# Reading a minibinder's interface with an archaeal HEPN domain

The target was a HEPN domain-containing protein from Archaea.

Target sequence: MRKELLWEDCIFNKSCLKTLPDKAKAKSLIDTAKGRIDYSQRNVMDKTSANYIFENYYTSMLELLHAVVILNGFKVRNHICLGFYLRDVLTREDLFSLFDDCRSKRNSLVYSGKRMEFEVAKESVSKCKILIKELSKLI

Starting binder sequence: GEFSFEELMEGQRAALNGDGDEYDDKILAWMAAMRRIREKLEAGEPLSPVDRQFYEVNREYNQ

A model of the two together, with the target as the first chain:
Amino acid sequence: MRKELLWEDCIFNKSCLKTLPDKAKAKSLIDTAKGRIDYSQRNVMDKTSANYIFENYYTSMLELLHAVVILNGFKVRNHICLGFYLRDVLTREDLFSLFDDCRSKRNSLVYSGKRMEFEVAKESVSKCKILIKELSKLI
Amino acid sequence: GEFSFEELMEGQRAALNGDGDEYDDKILAWMAAMRRIREKLEAGEPLSPVDRQFYEVNREYNQ
Repeated sequence: MRKELLWEDCIFNKSCLKTLPDKAKAKSLIDTAKGRIDYSQRNVMDKTSANYIFENYYTSMLELLHAVVILNGFKVRNHICLGFYLRDVLTREDLFSLFDDCRSKRNSLVYSGKRMEFEVAKESVSKCKILIKELSKLI
Repeated sequence: GEFSFEELMEGQRAALNGDGDEYDDKILAWMAAMRRIREKLEAGEPLSPVDRQFYEVNREYNQ
């Protein structure tokens, strides 16, 4: 009787496909994520750069999350279902909350044309770093 | 409100092509429609005209 959408809905509607684990693609995603993190760490975060630094960390976090699901034999086709994987498969509501907040902030940044306030961007980068740390444990 | 057939198709494309963060509300509406269709079919209930049209166009996704 749950009314909210679940990971199982992603399988039903083909947002998530069962696949063979793909270690080569996972390695490529992980290497790319690490390179972008290294690049982003070298940049001074200020009011003009914070939005772009956030986008870089968000992108790397996504690459790591994709790598986790690919290693477990799934191809996830959208960010909403990646969040459901954290919540419903990994049973990590805390990570889902961080992910969903970062996703919302990134969507507002890209599609509303609204710059993030500096302190909001700093907080969002911190949330991405937590996600990156936790996802790295699963690789 | 309810989403049109075209809006559901936009949500479907965004959800399945992986580029569609800007379409979050349409993606969620599409997923809800897919679940609604599944539940009604399992219960033997009729589909709305929009849901029927959507189901018929996208039958491969329900197999």

All structures and changes in binding described here were computed, and none was confirmed by measurement.

## The first two helices and their connecting loop

In trial 1, the binder's leucine 16 was changed to isoleucine, and predicted binding stayed about level. Leu16, in the first helix, had rested against target Lys14 and Arg77 and made a backbone hydrogen bond to Arg77. Isoleucine kept only the Arg77 packing. New contacts from binder Asp21 to target Asn107 and binder Asn62 to target Lys14 may have compensated. The starting sequence remained the working design, the basis for each trial until something beat it.

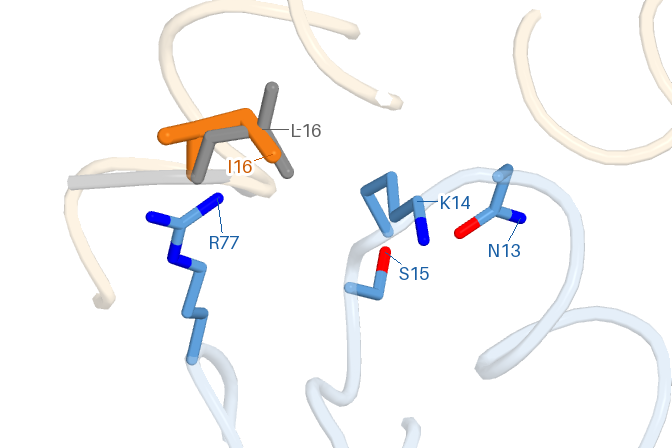
Leucine 16 to isoleucine, with the old side chain in gray, the new one in orange, and target residues including Lys14 and Arg77 in blue. In every panel, a dashed line is a polar contact in that particular model; a bond that most other predictions lack is treated as absent in the text.

Trial 2 changed methionine 31 to isoleucine, and its computed affinity came out about even with the working design. From the second helix, Met31 had reached target Leu5, Ile80 and Cys81. Isoleucine kept Leu5 and traded the other two for Asp9. Binder Ile27 and Ala32 picked up target Asn78 and Leu5 respectively, perhaps offsetting the losses, while binder Leu16 left target Lys14.

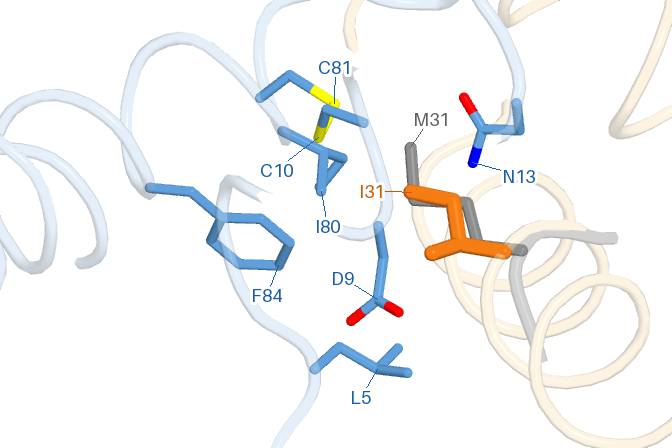
Methionine 31 to isoleucine, with target Leu5, Asp9, Ile80 and Cys81.

Alanine 15 to isoleucine, in trial 3, was predicted to strongly disfavor binding. Ala15, in the first helix, had hydrogen-bonded through its backbone to target Asn78. The variant could not be placed reliably on the target, so crowding of this close backbone approach by a larger side chain was only an inference.

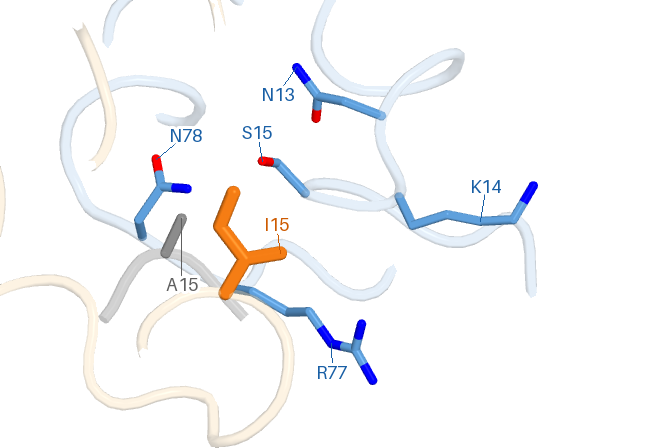
Alanine 15 to isoleucine, near target Arg77 and Asn78.

In trial 4, changing methionine 31 to valine seemed to hurt modelled binding badly. No dependable bound structure emerged. Valine might have fallen short of the hydrophobic patch at target Leu5, Ile80 and Cys81 without finding the alternative contacts that isoleucine did.

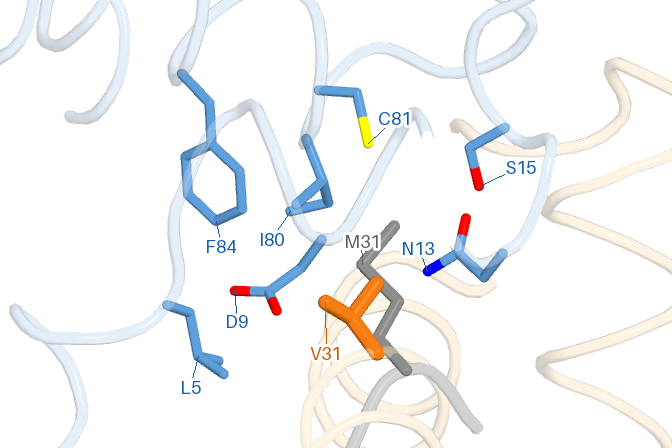
Methionine 31 to valine, facing target Leu5, Ile80 and Cys81.

With aspartate 21 changed to proline in trial 5, expected binding hardly moved. This loop residue had only grazed target His79, Asn107 and Tyr111. The proline ring settled against the latter two, but the closer packing brought no clear benefit, and the substitution was not kept.

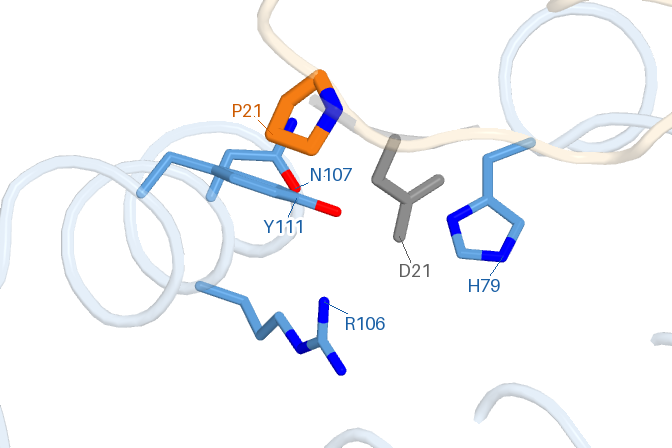
Aspartate 21 to proline, beside target His79, Asn107 and Tyr111.

Trial 6, alanine 15 to glutamate, came out behind the working design in predicted affinity. Where alanine had offered a backbone bond to target Asn78, glutamate hydrogen-bonded to target Ser15, Asn78 and Arg77 and lay against Ser15 and Arg77. However, binder Leu16 lost its packing with target Lys14 and Arg77, and binder Gly18 lost its backbone-to-backbone bond with Arg77. Fitting in the larger residue apparently cost its neighbors more than it gained.

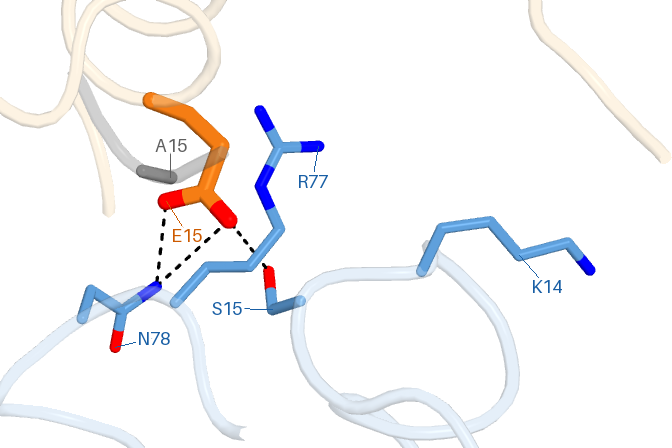
Alanine 15 to glutamate, among target Ser15, Arg77 and Asn78.

Trial 7 paired glutamate 22 to valine with tryptophan 30 to glutamate, a combination computed to disfavor binding. In the loop, Val22 still touched target Tyr111 but lacked the earlier backbone bond to it. In the second helix, Glu30 replaced tryptophan's packing against target Asn13 with a hydrogen bond. Binder Met31 also shifted from target Ile80 toward Asp9, Cys10 and Phe84, and binder Leu16 lost its bond to target Arg77. Neither substitution could be blamed alone.

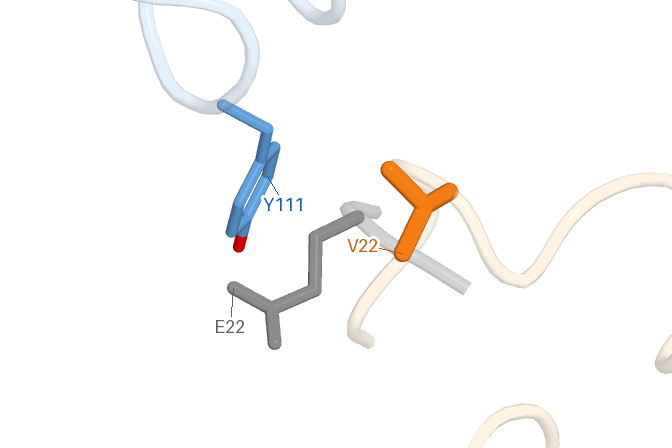
Glutamate 22 to valine, next to target Tyr111.

Changing methionine 31 to leucine in trial 8 appeared to weaken predicted binding. Leucine held on to target Leu5 but exchanged Ile80 and Cys81 for Asn13. Binder Ile27 gained target Asn78, while binder Met34 lost target Phe12. Since the equally large and hydrophobic isoleucine had been tolerated, the exact shape probably mattered.

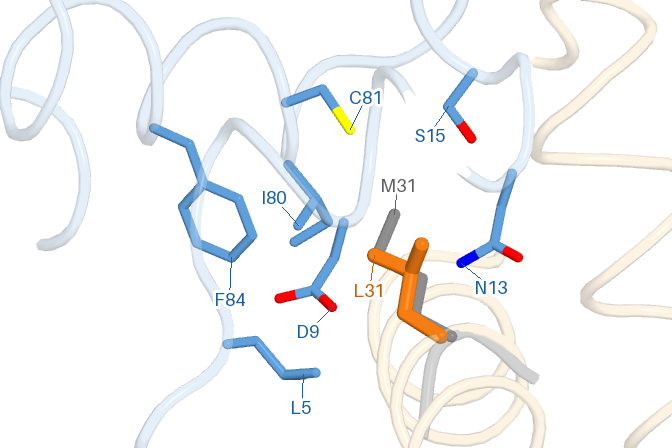
Methionine 31 to leucine, with target Leu5, Asn13, Ile80 and Cys81.

Modelled binding went down in trial 9, which changed methionine 31 to serine. A small polar residue was unlikely to replace methionine's contacts with target Leu5, Ile80 and Cys81, though the bound arrangement was too uncertain to check. Serine cost less than valine had, so size alone did not explain this position.

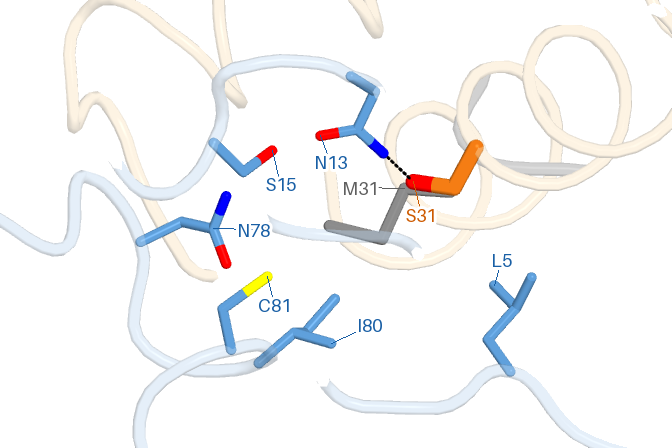
Methionine 31 to serine, opposite target Leu5, Ile80 and Cys81.

Trial 10 changed methionine 34 to glutamate and roughly tied with the working design in computed affinity. Met34, in the second helix, had leaned on target Phe12 and Asn13, whereas glutamate kept only Asn13. That suggested this position's contact with the aromatic ring was dispensable.

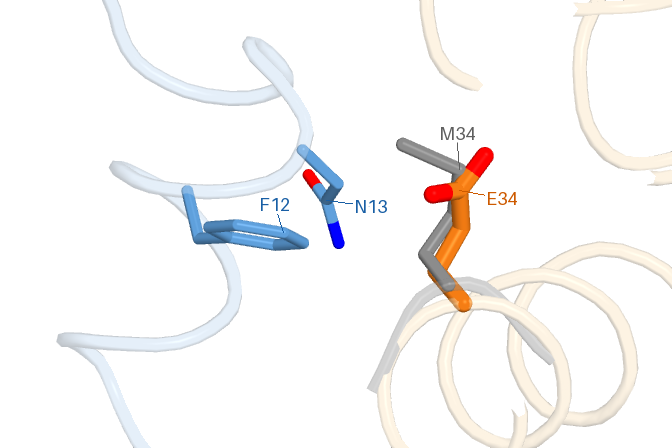
Methionine 34 to glutamate, alongside target Phe12 and Asn13.

Aspartate 21 to threonine, in trial 11, had an essentially neutral influence on predicted binding. Threonine brushed target His79 and Asn107 as aspartate had, with faint contacts to Arg106 and Val110 replacing the one to Tyr111. Together with the proline result, this implied that the loop did not need a negative charge here.

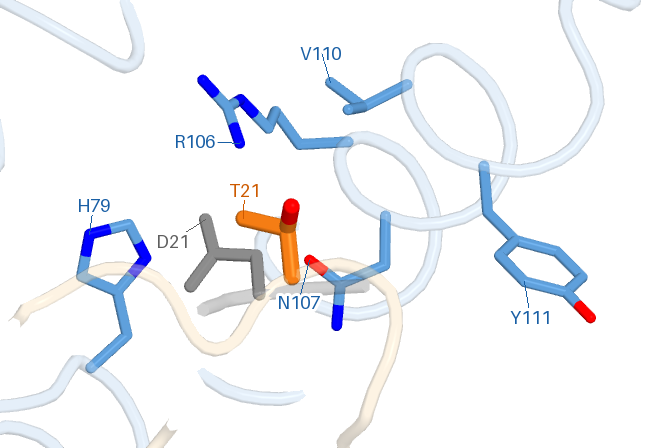
Aspartate 21 to threonine, near target His79, Arg106, Asn107 and Val110.

Trial 12 combined methionine 31 to isoleucine with arginine 35 to methionine, and the pair seemed to hurt computed binding severely. Arg35 had formed a salt bridge with target Asp9 and a hydrogen bond to the backbone of target Glu4, one helical turn from binder Met31 and its hydrophobic contacts. The variant gave no trustworthy pose, but a methionine side chain could reproduce neither polar interaction. Because Ile31 alone had been tolerated, losing the arginine was the likely cause, possibly compounded by the change beside it.

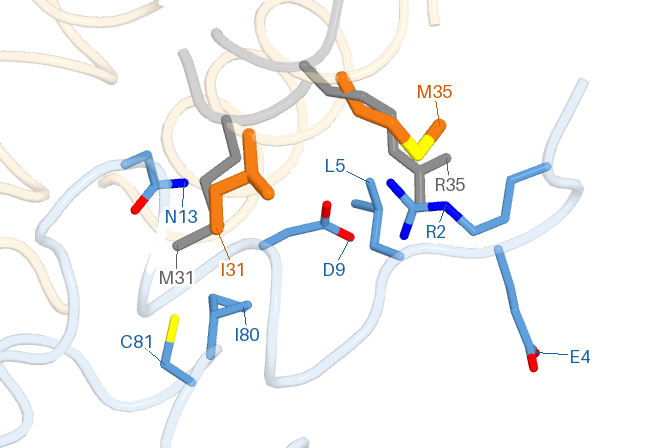
Methionine 31 to isoleucine and arginine 35 to methionine, with target Glu4, Leu5, Asp9 and Ile80.

When trial 13 changed alanine 15 to tyrosine, predicted binding fell sharply. The variant's placement was unresolved, leaving the fate of the backbone bond to target Asn78 unknown. Branched, charged and aromatic replacements had now all fared worse than alanine, consistent with a shortage of room.

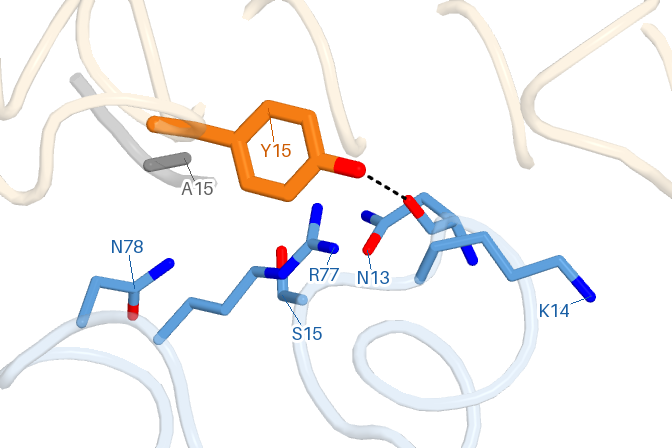
Alanine 15 to tyrosine, by target Ser15, Arg77 and Asn78.

In trial 14, leucine 28 to valine came out about even with the working design in modelled affinity. Leu28, in the second helix, had sat against target Ile80, while the shorter valine only skimmed Ile80 and Leu5. Binder Gly18 also lost its backbone bond to target Arg77. The contacts did not explain why these losses cost so little.

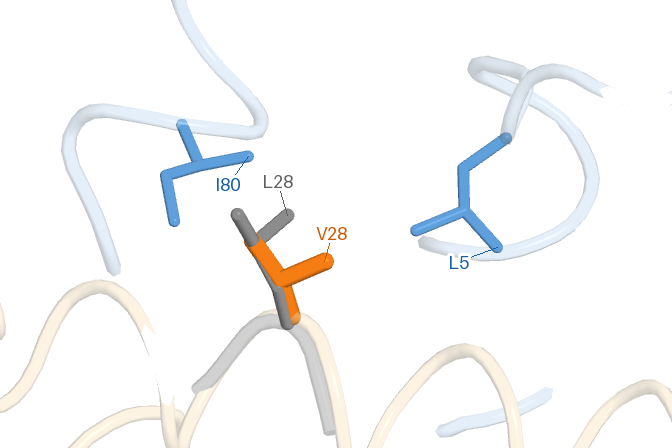
Leucine 28 to valine, with target Leu5 and Ile80.

## The third helix and the target's aromatic side chains

Glutamate 60 to lysine, in trial 15, was predicted to have little influence on binding. Neither residue made lasting contact with the target from this third-helix position, which probably explained the indifference to a reversed charge. The working design was still the starting sequence.

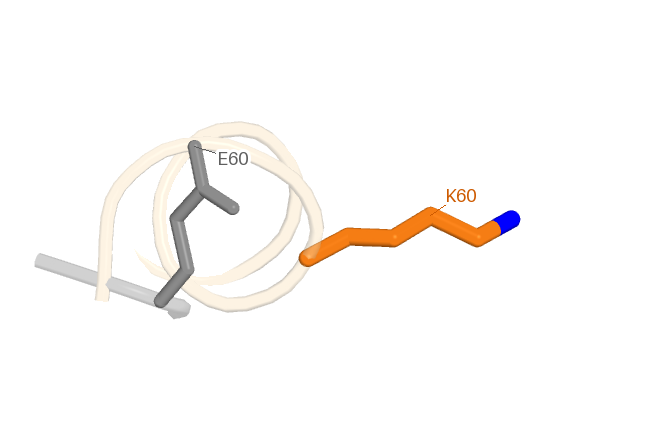
Glutamate 60 to lysine, with the old binder laid onto the new pose and no target residue close enough to draw.

Trial 16 changed arginine 38 to lysine, which seemed to help predicted binding. Both side chains reached from the second helix to target Phe12. Lysine's flexible hydrocarbon stem may have fitted the ring better, but the unchanged contact offered no clear explanation. Lys38 entered the working design.

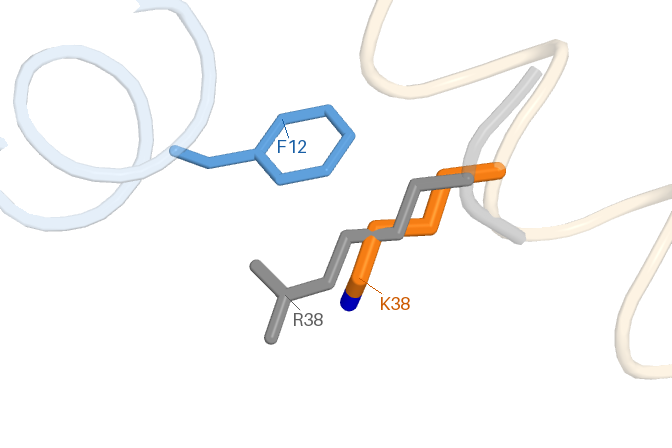
Arginine 38 to lysine, beside target Phe12.

Computed binding went up in trial 17, which changed glutamate 22 to leucine and phenylalanine 54 to leucine. Loop residue 22 lay against target Tyr111 before and after, and leucine plausibly gave that ring a better nonpolar partner. Position 54, in the third helix, had no persistent target contact in either form. Binder Asp21 lost its packing with target His79 and its backbone bond to Asn107, and binder Asp24 left target Ile80. The contacts thus did not account for the gain, and neither substitution was tested alone. Both were carried forward.

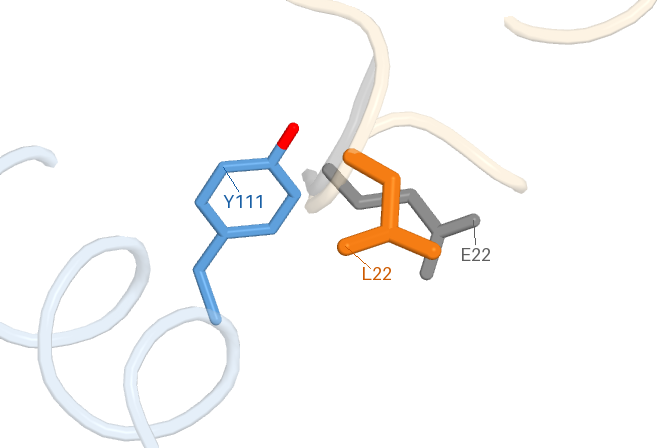
Glutamate 22 to leucine, next to target Tyr111.

Trial 18, asparagine 62 to phenylalanine, came out ahead of the working design in predicted affinity. Asn62, just past the third helix, had no stable partner on the target, but phenylalanine met target Phe12. Binder Tyr61 gained target Asn13 and Lys14, and binder Asp21 recovered its backbone bond to target Asn107, while binder Met34 let go of target Phe12 and Asn13. The binder's aromatic tail may have covered this patch better than methionine had. Phe62 was kept.

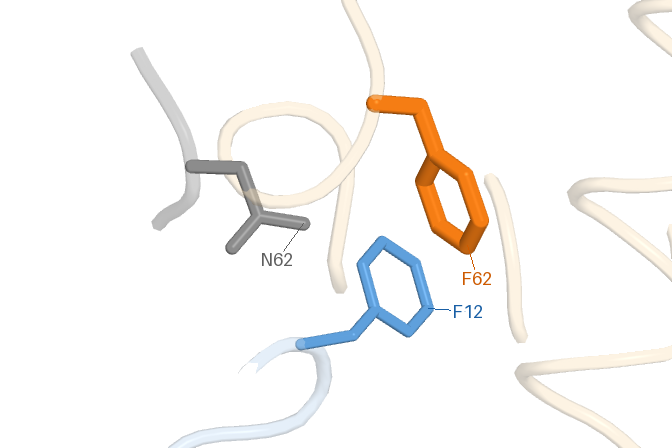
Asparagine 62 to phenylalanine near target Phe12, with the old binder laid onto the new pose.

## The whole interface

The best design of the series carried Leu22, Lys38, Leu54 and Phe62. It was predicted to bind far better than the start, and its interface was modelled with confidence.

Final binder sequence: GEFSFEELMEGQRAALNGDGDLYDDKILAWMAAMRRIKEKLEAGEPLSPVDRQLYEVNREYFQ

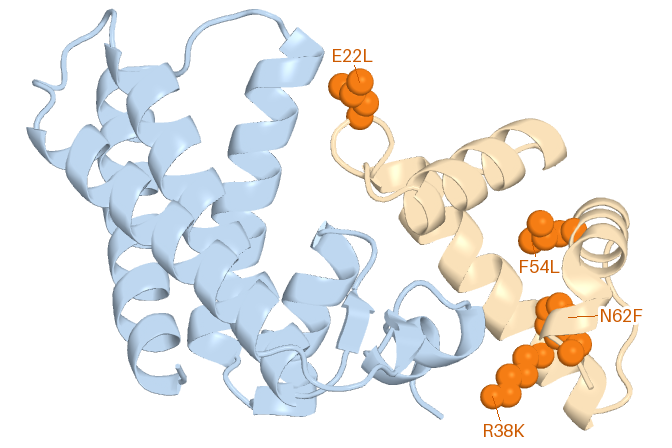
The final complex, with the target in pale blue, the binder in pale orange, and side chains that differ from the start as orange spheres.

The predictions favored a second helix that combined hydrophobic packing with charged anchors. Binder Met31 spanned target Leu5, Ile80 and Cys81, with binder Ile27 and Leu28 also against Ile80. Binder Arg35 paired with target Asp9, and binder Asp24, which was never varied, with target Arg103. Binder positions 15, 16 and 18 held target Arg77 and Asn78 through backbone hydrogen bonds, with a small alanine preferred at 15.

Around target Phe12, the models preferred lysine at binder position 38 and phenylalanine at 62. Binder Leu22 suited target Val110 and Tyr111, although its predicted benefit was seen only together with Leu54. Binder positions 16, 21, 28, 34 and 60 tolerated the substitutions tried. The predictions argued against larger residues at 15, against valine, leucine or serine at 31, and against pairing Val22 with Glu30 or Ile31 with Met35.